The target is ribosomal RNA large subunit methyltransferase H from a Flavobacteriales bacterium.

Target sequence: MKILIVHVGRTSNKALNSFIEEFLKRMNRFAQVELKSVDSSKGRSVSPFEVMRVEEVNIRKAINDRDQVILMDESGKSYGSRSFAKMIDDHFMHNSKRMVFVIGGAYGFSENLQSRANLMISLSKMTFNHELALAVLSEQVYRALTIINGHPYHND

Starting binder sequence: GEDDEDSEEEKAEAEAMAKSLEAAKESGDMDDDRRRIIDLLIALVSGKASLKDVLDEVFEIIDSN

A model of the two together, with the target as the first chain:
Amino acid sequence: MKILIVHVGRTSNKALNSFIEEFLKRMNRFAQVELKSVDSSKGRSVSPFEVMRVEEVNIRKAINDRDQVILMDESGKSYGSRSFAKMIDDHFMHNSKRMVFVIGGAYGFSENLQSRANLMISLSKMTFNHELALAVLSEQVYRALTIINGHPYHND
Amino acid sequence: GEDDEDSEEEKAEAEAMAKSLEAAKESGDMDDDRRRIIDLLIALVSGKASLKDVLDEVFEIIDSN
């Protein structure tokens, strides 16, 4: 089970970074989980579309053609913790493709990147900044892994 | 001083994060577990709770489900 979490931009909040690091450590008890930061080249006077295009290029460098790519977006399909765990479990039951979660920058994802994605999902209908989204996603992936490894037949 | 400037920037960033989290909570479209976790993250970034206390409570939420 290989999972990559890609996020656009820096994570500079020390408390959130420590929170994320703890969940990354615990996730690695269940799966091979990597966290990767990609740059957002927000220059002065750069349009939102140019920012999204630069971010797409940087995200694509982290993604392989065979990856299961999931874009985290408030407009995506809504998932609770149980359905999120089921989606992950069903994927790895039927194939060995790496699962890649992508947290975009402030302007969201380019149309080209959305076309590449296999799924767009939401863990909240409200927009989070990228550090908060990463913290929430880290907790939710860990929770999903505990649900998968704590399957009811294990508790019988 | 130097420490004051760095602390001011960190505090301003933490306040912006807390504001964003409160807005997400106010939407009313989250389940109870996620809402509780958002409250803990607000407390964390606001400096009102330690990382250890936040992690202990989040793990309790996860383990109870």

All structures and binding effects described here are model predictions, and experiments might show something different.

The first step, L21→V + V58→F, decreased predicted affinity. In the binder's first helix, position 21 exchanged target L132 for M126. In its third helix, V58 had rested against target F23, whereas the phenylalanine also reached F19, E139 and Y153, and the binder shifted. The ring may have been too bulky for the original fit, although the two changes were not tested separately. The starting sequence remained the working design.

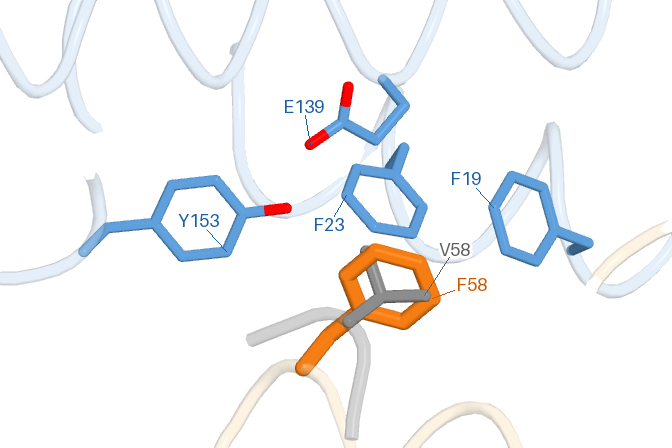
V58→F beside target F19, F23, E139 and Y153, with the old side chain in gray, the new one in orange and target residues in blue. The close-ups each come from a single predicted structure, whose polar contacts are dashed; the description keeps to bonds found in a majority of the models.

L55→Q was predicted to be neutral and was not retained. This third-helix leucine had lain against target F19, E22 and F23. Glutamine kept the first two contacts, lost F23 and formed a hydrogen bond to the backbone of target S18, which may have compensated for the lost hydrophobic packing.

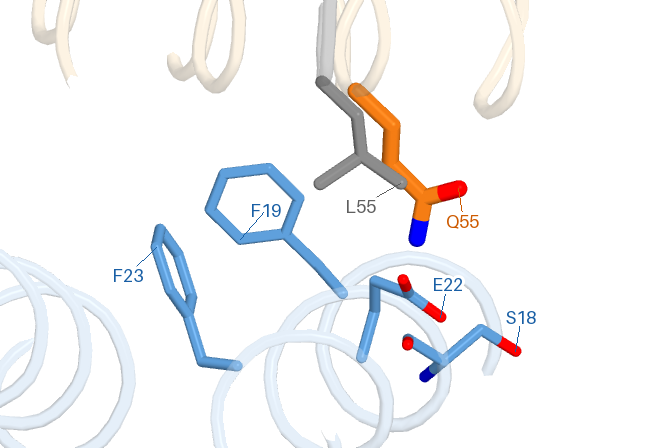
L55→Q with target S18, F19, E22 and F23.

With D29→N, predicted binding was unchanged. The aspartate, in the loop after the first helix, had contacted target K125, while asparagine found no stable partner. Neither that contact nor the negative charge appeared to matter much, and the working design stayed as it was.

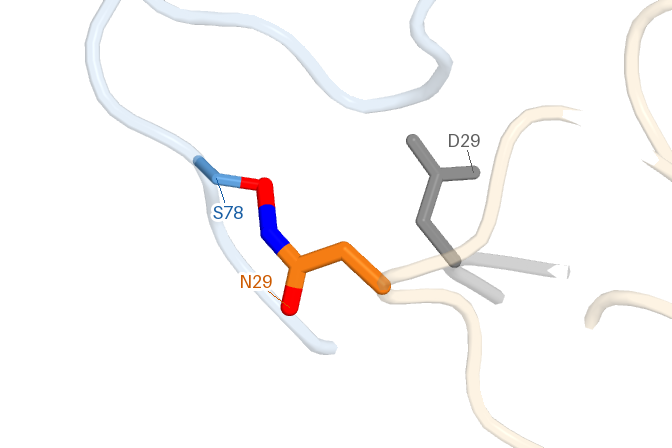
D29→N near target S78, with the old binder superimposed on the new pose.

V45→P gave a poorer predicted binder and was discarded. The second-helix valine had packed against target L16, and proline touched both L16 and N13, while binder M17 lost several contacts. Proline lacks the backbone NH used in helical hydrogen bonding, so local distortion may have outweighed its extra contact.

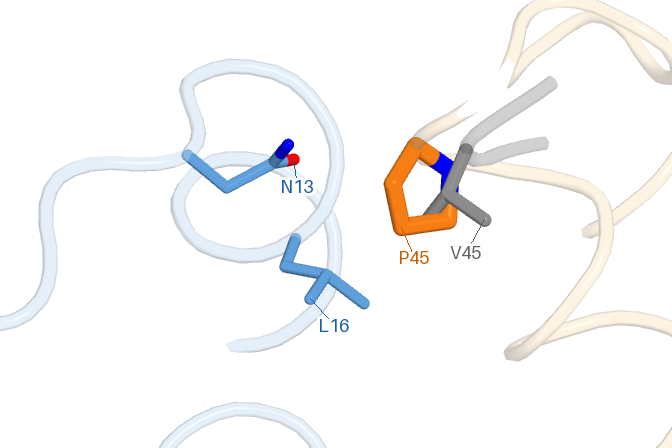
V45→P with target N13 and L16.

M17→Q increased predicted affinity and was carried into the working design. On the first helix, methionine had contacted target N13, L16, E131 and L132; glutamine kept L132 and turned toward F128. Elsewhere, binder L41 gained target V136, and binder E13 no longer lay close to the like charge of target E131. The benefit may have come from this resettling, since the glutamine itself made no hydrogen bond to the target.

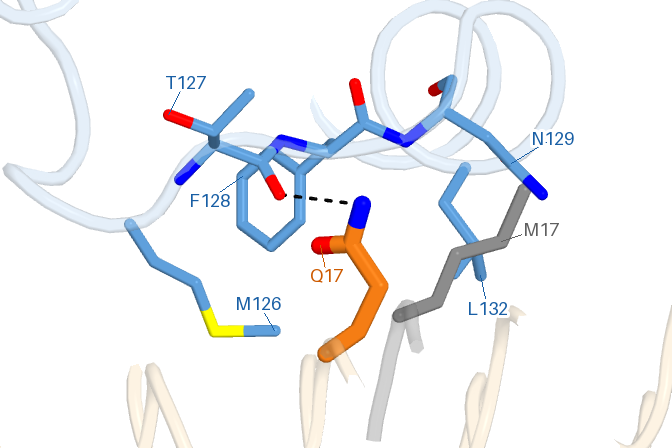
M17→Q with target M126, T127, F128, N129 and L132, the old binder overlaid on the new pose.

The next step, D31→E + I37→V, was predicted to be beneficial, and both changes were kept. In the loop before the second helix, D31 had only grazed target G80 and S81. Glutamate, longer by one methylene, lay against S81 and hydrogen-bonded to both its side chain and its backbone. Valine preserved the isoleucine's contact with target E139. The new hydrogen bonds were the likelier source of the gain, but neither change was tried alone.

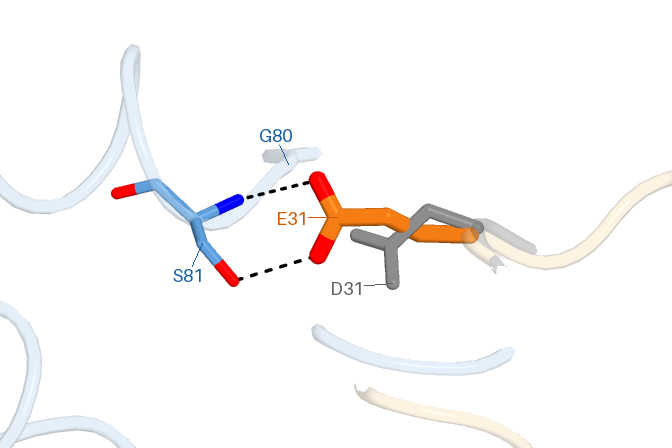
D31→E with target G80 and S81.

Predicted binding was reduced by I61→R + N65→S, and the pair was dropped. Binder position 61, in the third helix, went from brushing target R143 to brushing N155. The terminal asparagine had been loosely associated with target R143 and P152 to H154, whereas serine had no steady contact. Binder I62 also lost its packing against target F23, E139 and Y142, an indirect effect that may have cost more than either direct one.

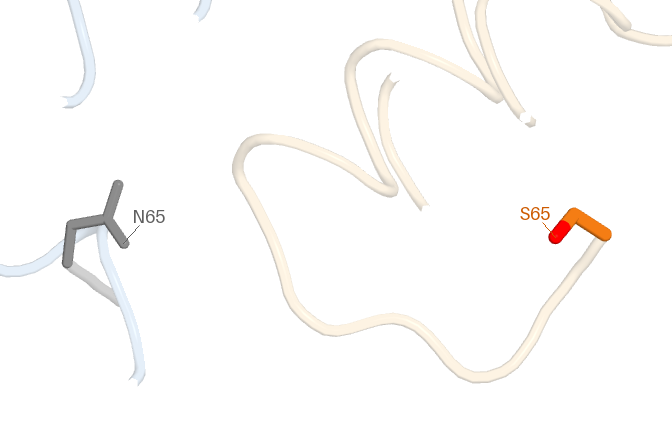
N65→S, with the old binder overlaid on the new pose and no target residue near enough to draw.

R34→I + L44→Q sharply decreased predicted affinity and was rejected. Both positions lie in the second helix. R34 had hydrogen-bonded to target Q140 and the backbones of Y79 and L123, which isoleucine cannot do, and L44 had made a nonpolar contact with target A15. The variant could not be placed reliably on the target, so its contacts were unknown and the loss could not be assigned to one change.

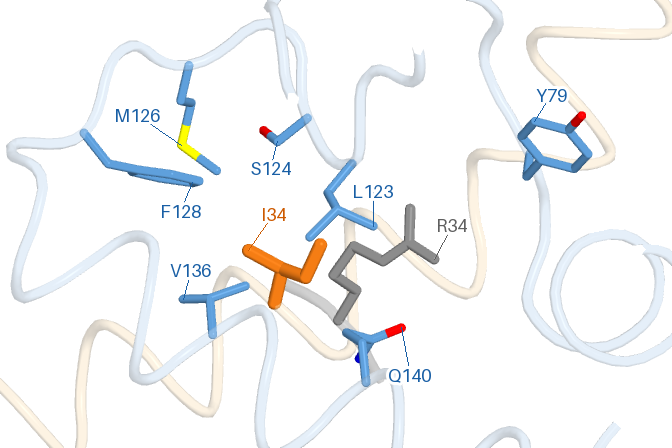
R34→I with target Y79, L123, S124, M126, F128, V136 and Q140.

The variant E2→R + I62→A was predicted to bind worse and was set aside. Binder position 2 had no lasting target contact with either charge. I62, in the third helix, had packed against target F23, E139 and Y142, whereas alanine touched only Y153, and binder V58 lost F23 as well. Removing a large hydrophobic side chain from this surface was the more plausible cause.

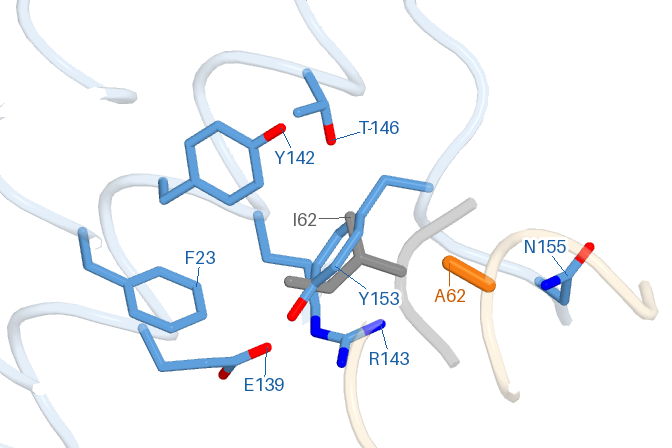
I62→A with target F23, E139, Y142, R143, T146, Y153 and N155.

F59→W + S64→K was predicted to be strongly deleterious, and neither change was kept. From the third helix, F59 had spanned target E22, F23, R26 and Y142; tryptophan retained only R26 and Y142. Binder position 64 stayed clear of the target. The larger indole probably fitted less well than the phenyl ring, though a contribution from the lysine could not be excluded.

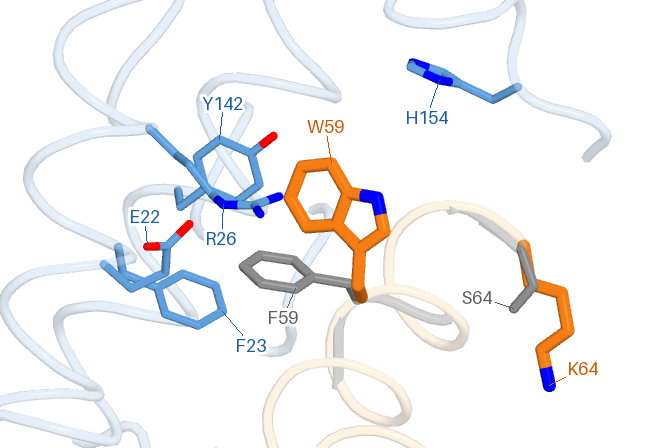
F59→W + S64→K with target E22, F23, R26, Y142 and H154.

E13→Q + N65→Q improved predicted binding and became the working design. Binder position 13, in the first helix, only skimmed target N129 before and after losing its charge. At the C-terminus, glutamine replaced the asparagine's glancing contacts with hydrogen bonds to target R143 and T146 and packing against I147. The longer amide apparently reached partners that asparagine and serine had not, although its effect was not separated from that of E13→Q.

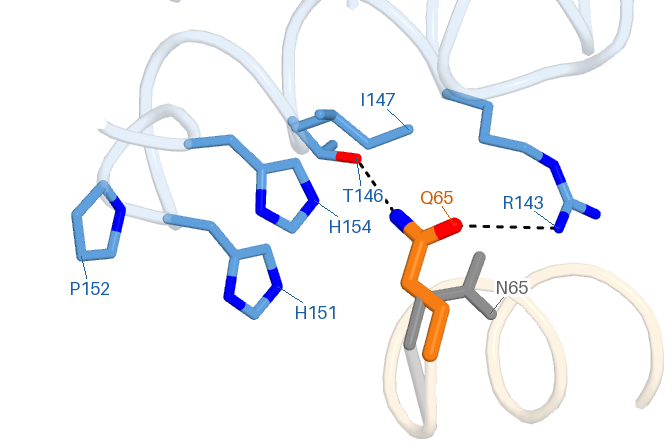
N65→Q with target R143, T146, I147, H151, P152 and H154.

E31→L + L44→W produced a much poorer predicted binder and was abandoned. Leucine removed the loop carboxylate that had hydrogen-bonded to target S81, and tryptophan placed a bulky ring where binder L44 had met target A15. No dependable binding arrangement emerged. Both replacements of L44 had now ended this way, but each accompanied the loss of a hydrogen-bonding residue, so its own importance remained uncertain.

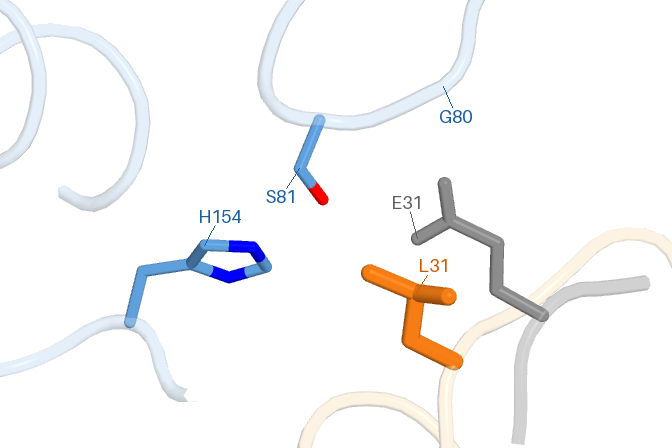
E31→L with target G80, S81 and H154.

S20→K left predicted affinity essentially unchanged and was not adopted. The first-helix serine had made only marginal contact with target K125 and M126, and lysine made no consistent contact, suggesting a position at the margin of the interface.

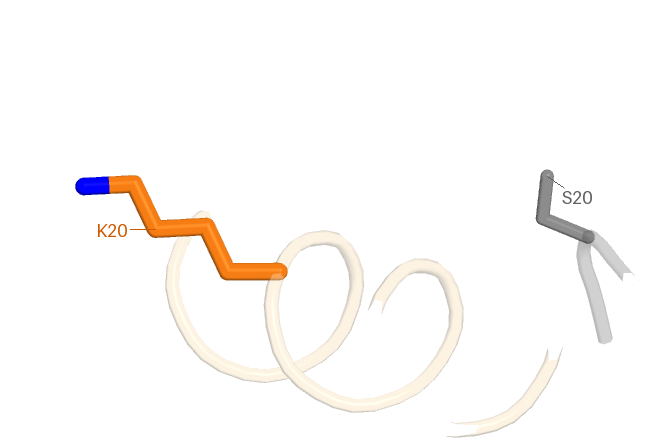
S20→K, with the old binder superimposed on the new pose and no target residue within drawing range.

After R34→H + L51→E, predicted binding was greatly reduced, and the working design was retained. Histidine at binder position 34 kept the hydrogen bond to target Q140 but lost those to the Y79 and L123 backbones. In the third helix, L51 had packed against target F19, whereas glutamate lay by A15 and S18. The step thus weakened a polar network and removed a hydrophobic contact, and either or both could have been responsible.

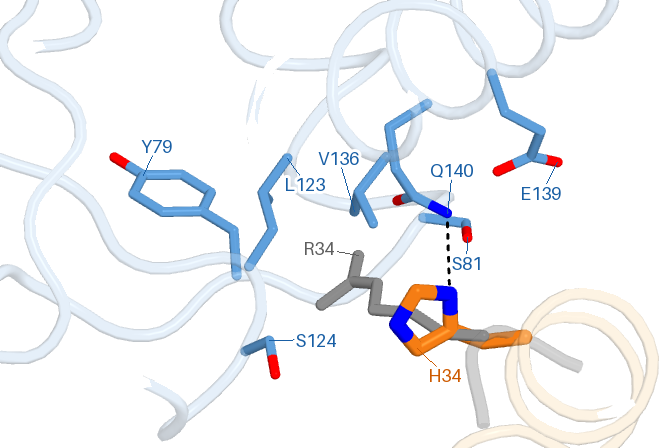
R34→H with target Y79, S81, L123, S124, V136, E139 and Q140.

K11→I was predicted to be neutral and was not carried forward. Neither side chain at this first-helix position engaged the target steadily, so the added hydrophobic surface presumably had nothing to bind.

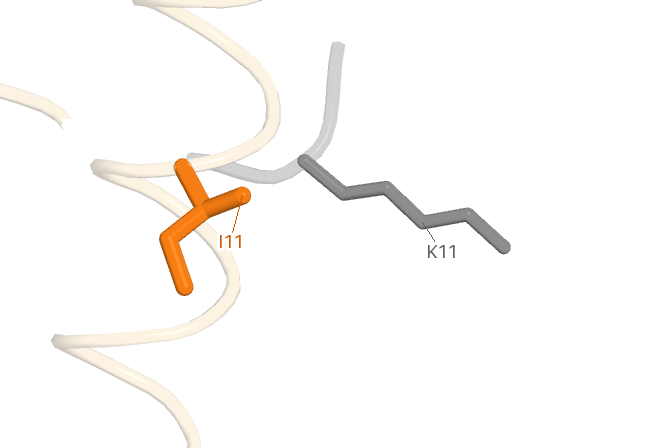
K11→I, with the old binder overlaid on the new pose and no target residue close enough to show.

The third-helix pair L51→A + V58→M caused a large decrease in predicted affinity and was discarded. Alanine lost the leucine's contact with target F19 and scarcely reached A15 and S18. Methionine kept the valine's contact with target F23 but exchanged E139 for F19. The binder shifted, and its R34 lost the hydrogen bond to target L123. Both enlargements of V58 had coincided with a shift, suggesting limited room there, although neither was made alone.

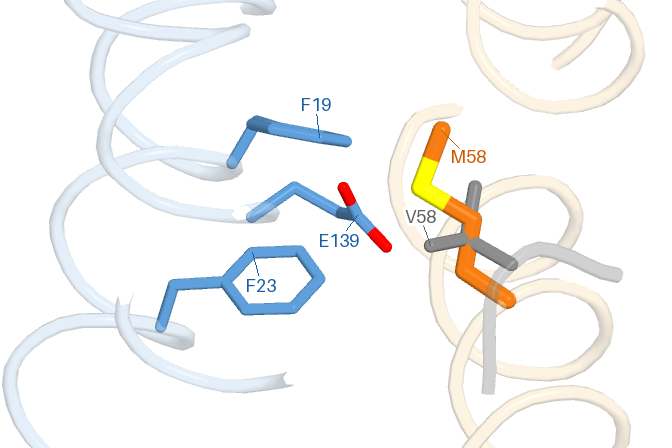
V58→M with target F19, F23 and E139.

E5→Y + S20→K made no appreciable difference to predicted binding, and both were left out. Binder position 5 remained away from the target, and lysine at position 20 just brushed target M126, much as serine had. These first-helix sites appeared to contribute little.

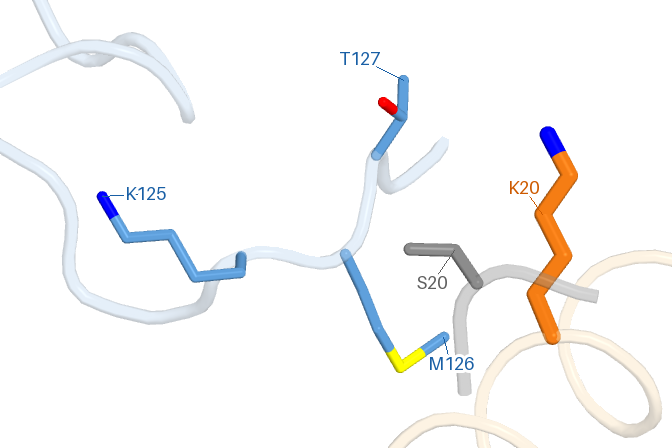
S20→K with target K125, M126 and T127.

R34→Y was predicted to bind worse and was rejected. The second-helix tyrosine kept a hydrogen bond to the backbone of target L123 and packed against V136 and Q140, but the arginine's bonds to Y79 and Q140 were lost. Because this change was made alone, it showed that arginine itself was preferred. Its guanidinium group can donate several hydrogen bonds at once, an ability that tyrosine, histidine and isoleucine all lack.

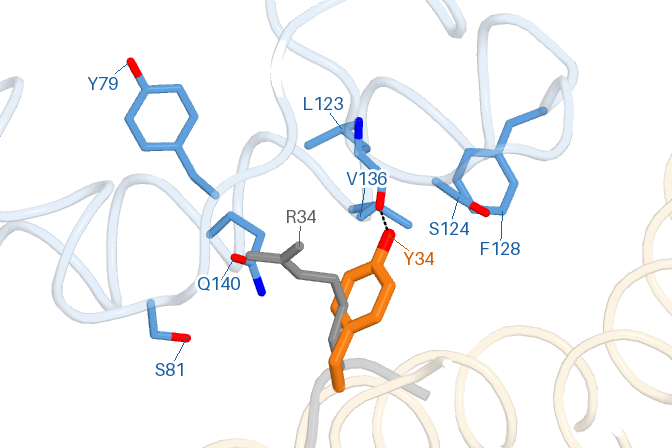
R34→Y with target Y79, S81, L123, S124, F128, V136 and Q140.

With Q17→Y + D29→A, predicted affinity stayed about the same, and the working design was unaltered. Tyrosine in the first helix kept the glutamine's contacts with target N129 and L132 but lost F128, while alanine gave up the loop's faint contact with target K125. Position 17 therefore did not seem to require an amide, and the charge at position 29 again appeared dispensable.

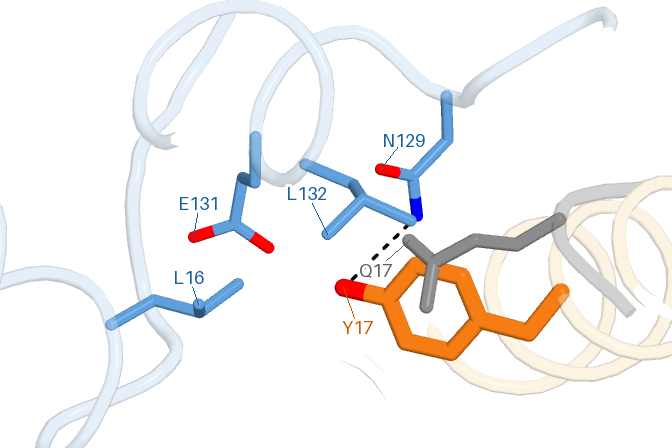
Q17→Y with target L16, N129, E131 and L132, the old binder superimposed on the new pose.

The best design overall carried E13→Q + M17→Q + D31→E + I37→V + N65→Q. It was predicted to bind far better than the starting design, with a confidently modelled interface.

Final binder sequence: GEDDEDSEEEKAQAEAQAKSLEAAKESGDMEDDRRRVIDLLIALVSGKASLKDVLDEVFEIIDSQ

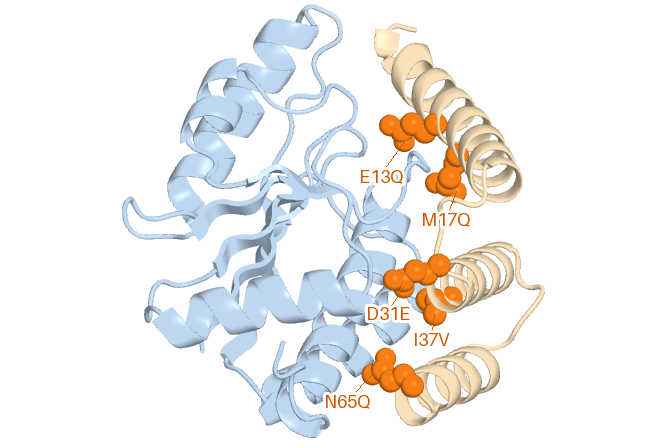
The whole final complex, with the target in pale blue, the binder in pale orange and side chains that differ from the start as orange spheres.

Taken together, the predictions favored a closely fitted hydrophobic face on the binder's second and third helices. Binder L41, L51, V54 and L55 surrounded target F19, while V58, F59 and I62 covered target F23 and its neighbors, and I38, L44 and V45 met target F128, A15 and L16. The preferred side chains were a compact one at 58, phenylalanine at 59 and sizeable aliphatic ones at 51 and 62, though these inferences rested on paired changes. Position 55 tolerated glutamine.

Around this face, the predictions favored long polar side chains: arginine at binder position 34 for target Y79, L123 and Q140, glutamate at 31 for target S81, and glutamine at 65 for target R143 and T146. Glutamine was preferred to methionine at 17, where tyrosine also appeared acceptable, and positions 5, 11, 20 and 29 were permissive. The clearest changes to avoid were replacing R34 and placing proline at 45. With less certainty, the predictions also argued against enlarging 58 or 59, shrinking 51 or 62, charging 51, and replacing E31 or L44.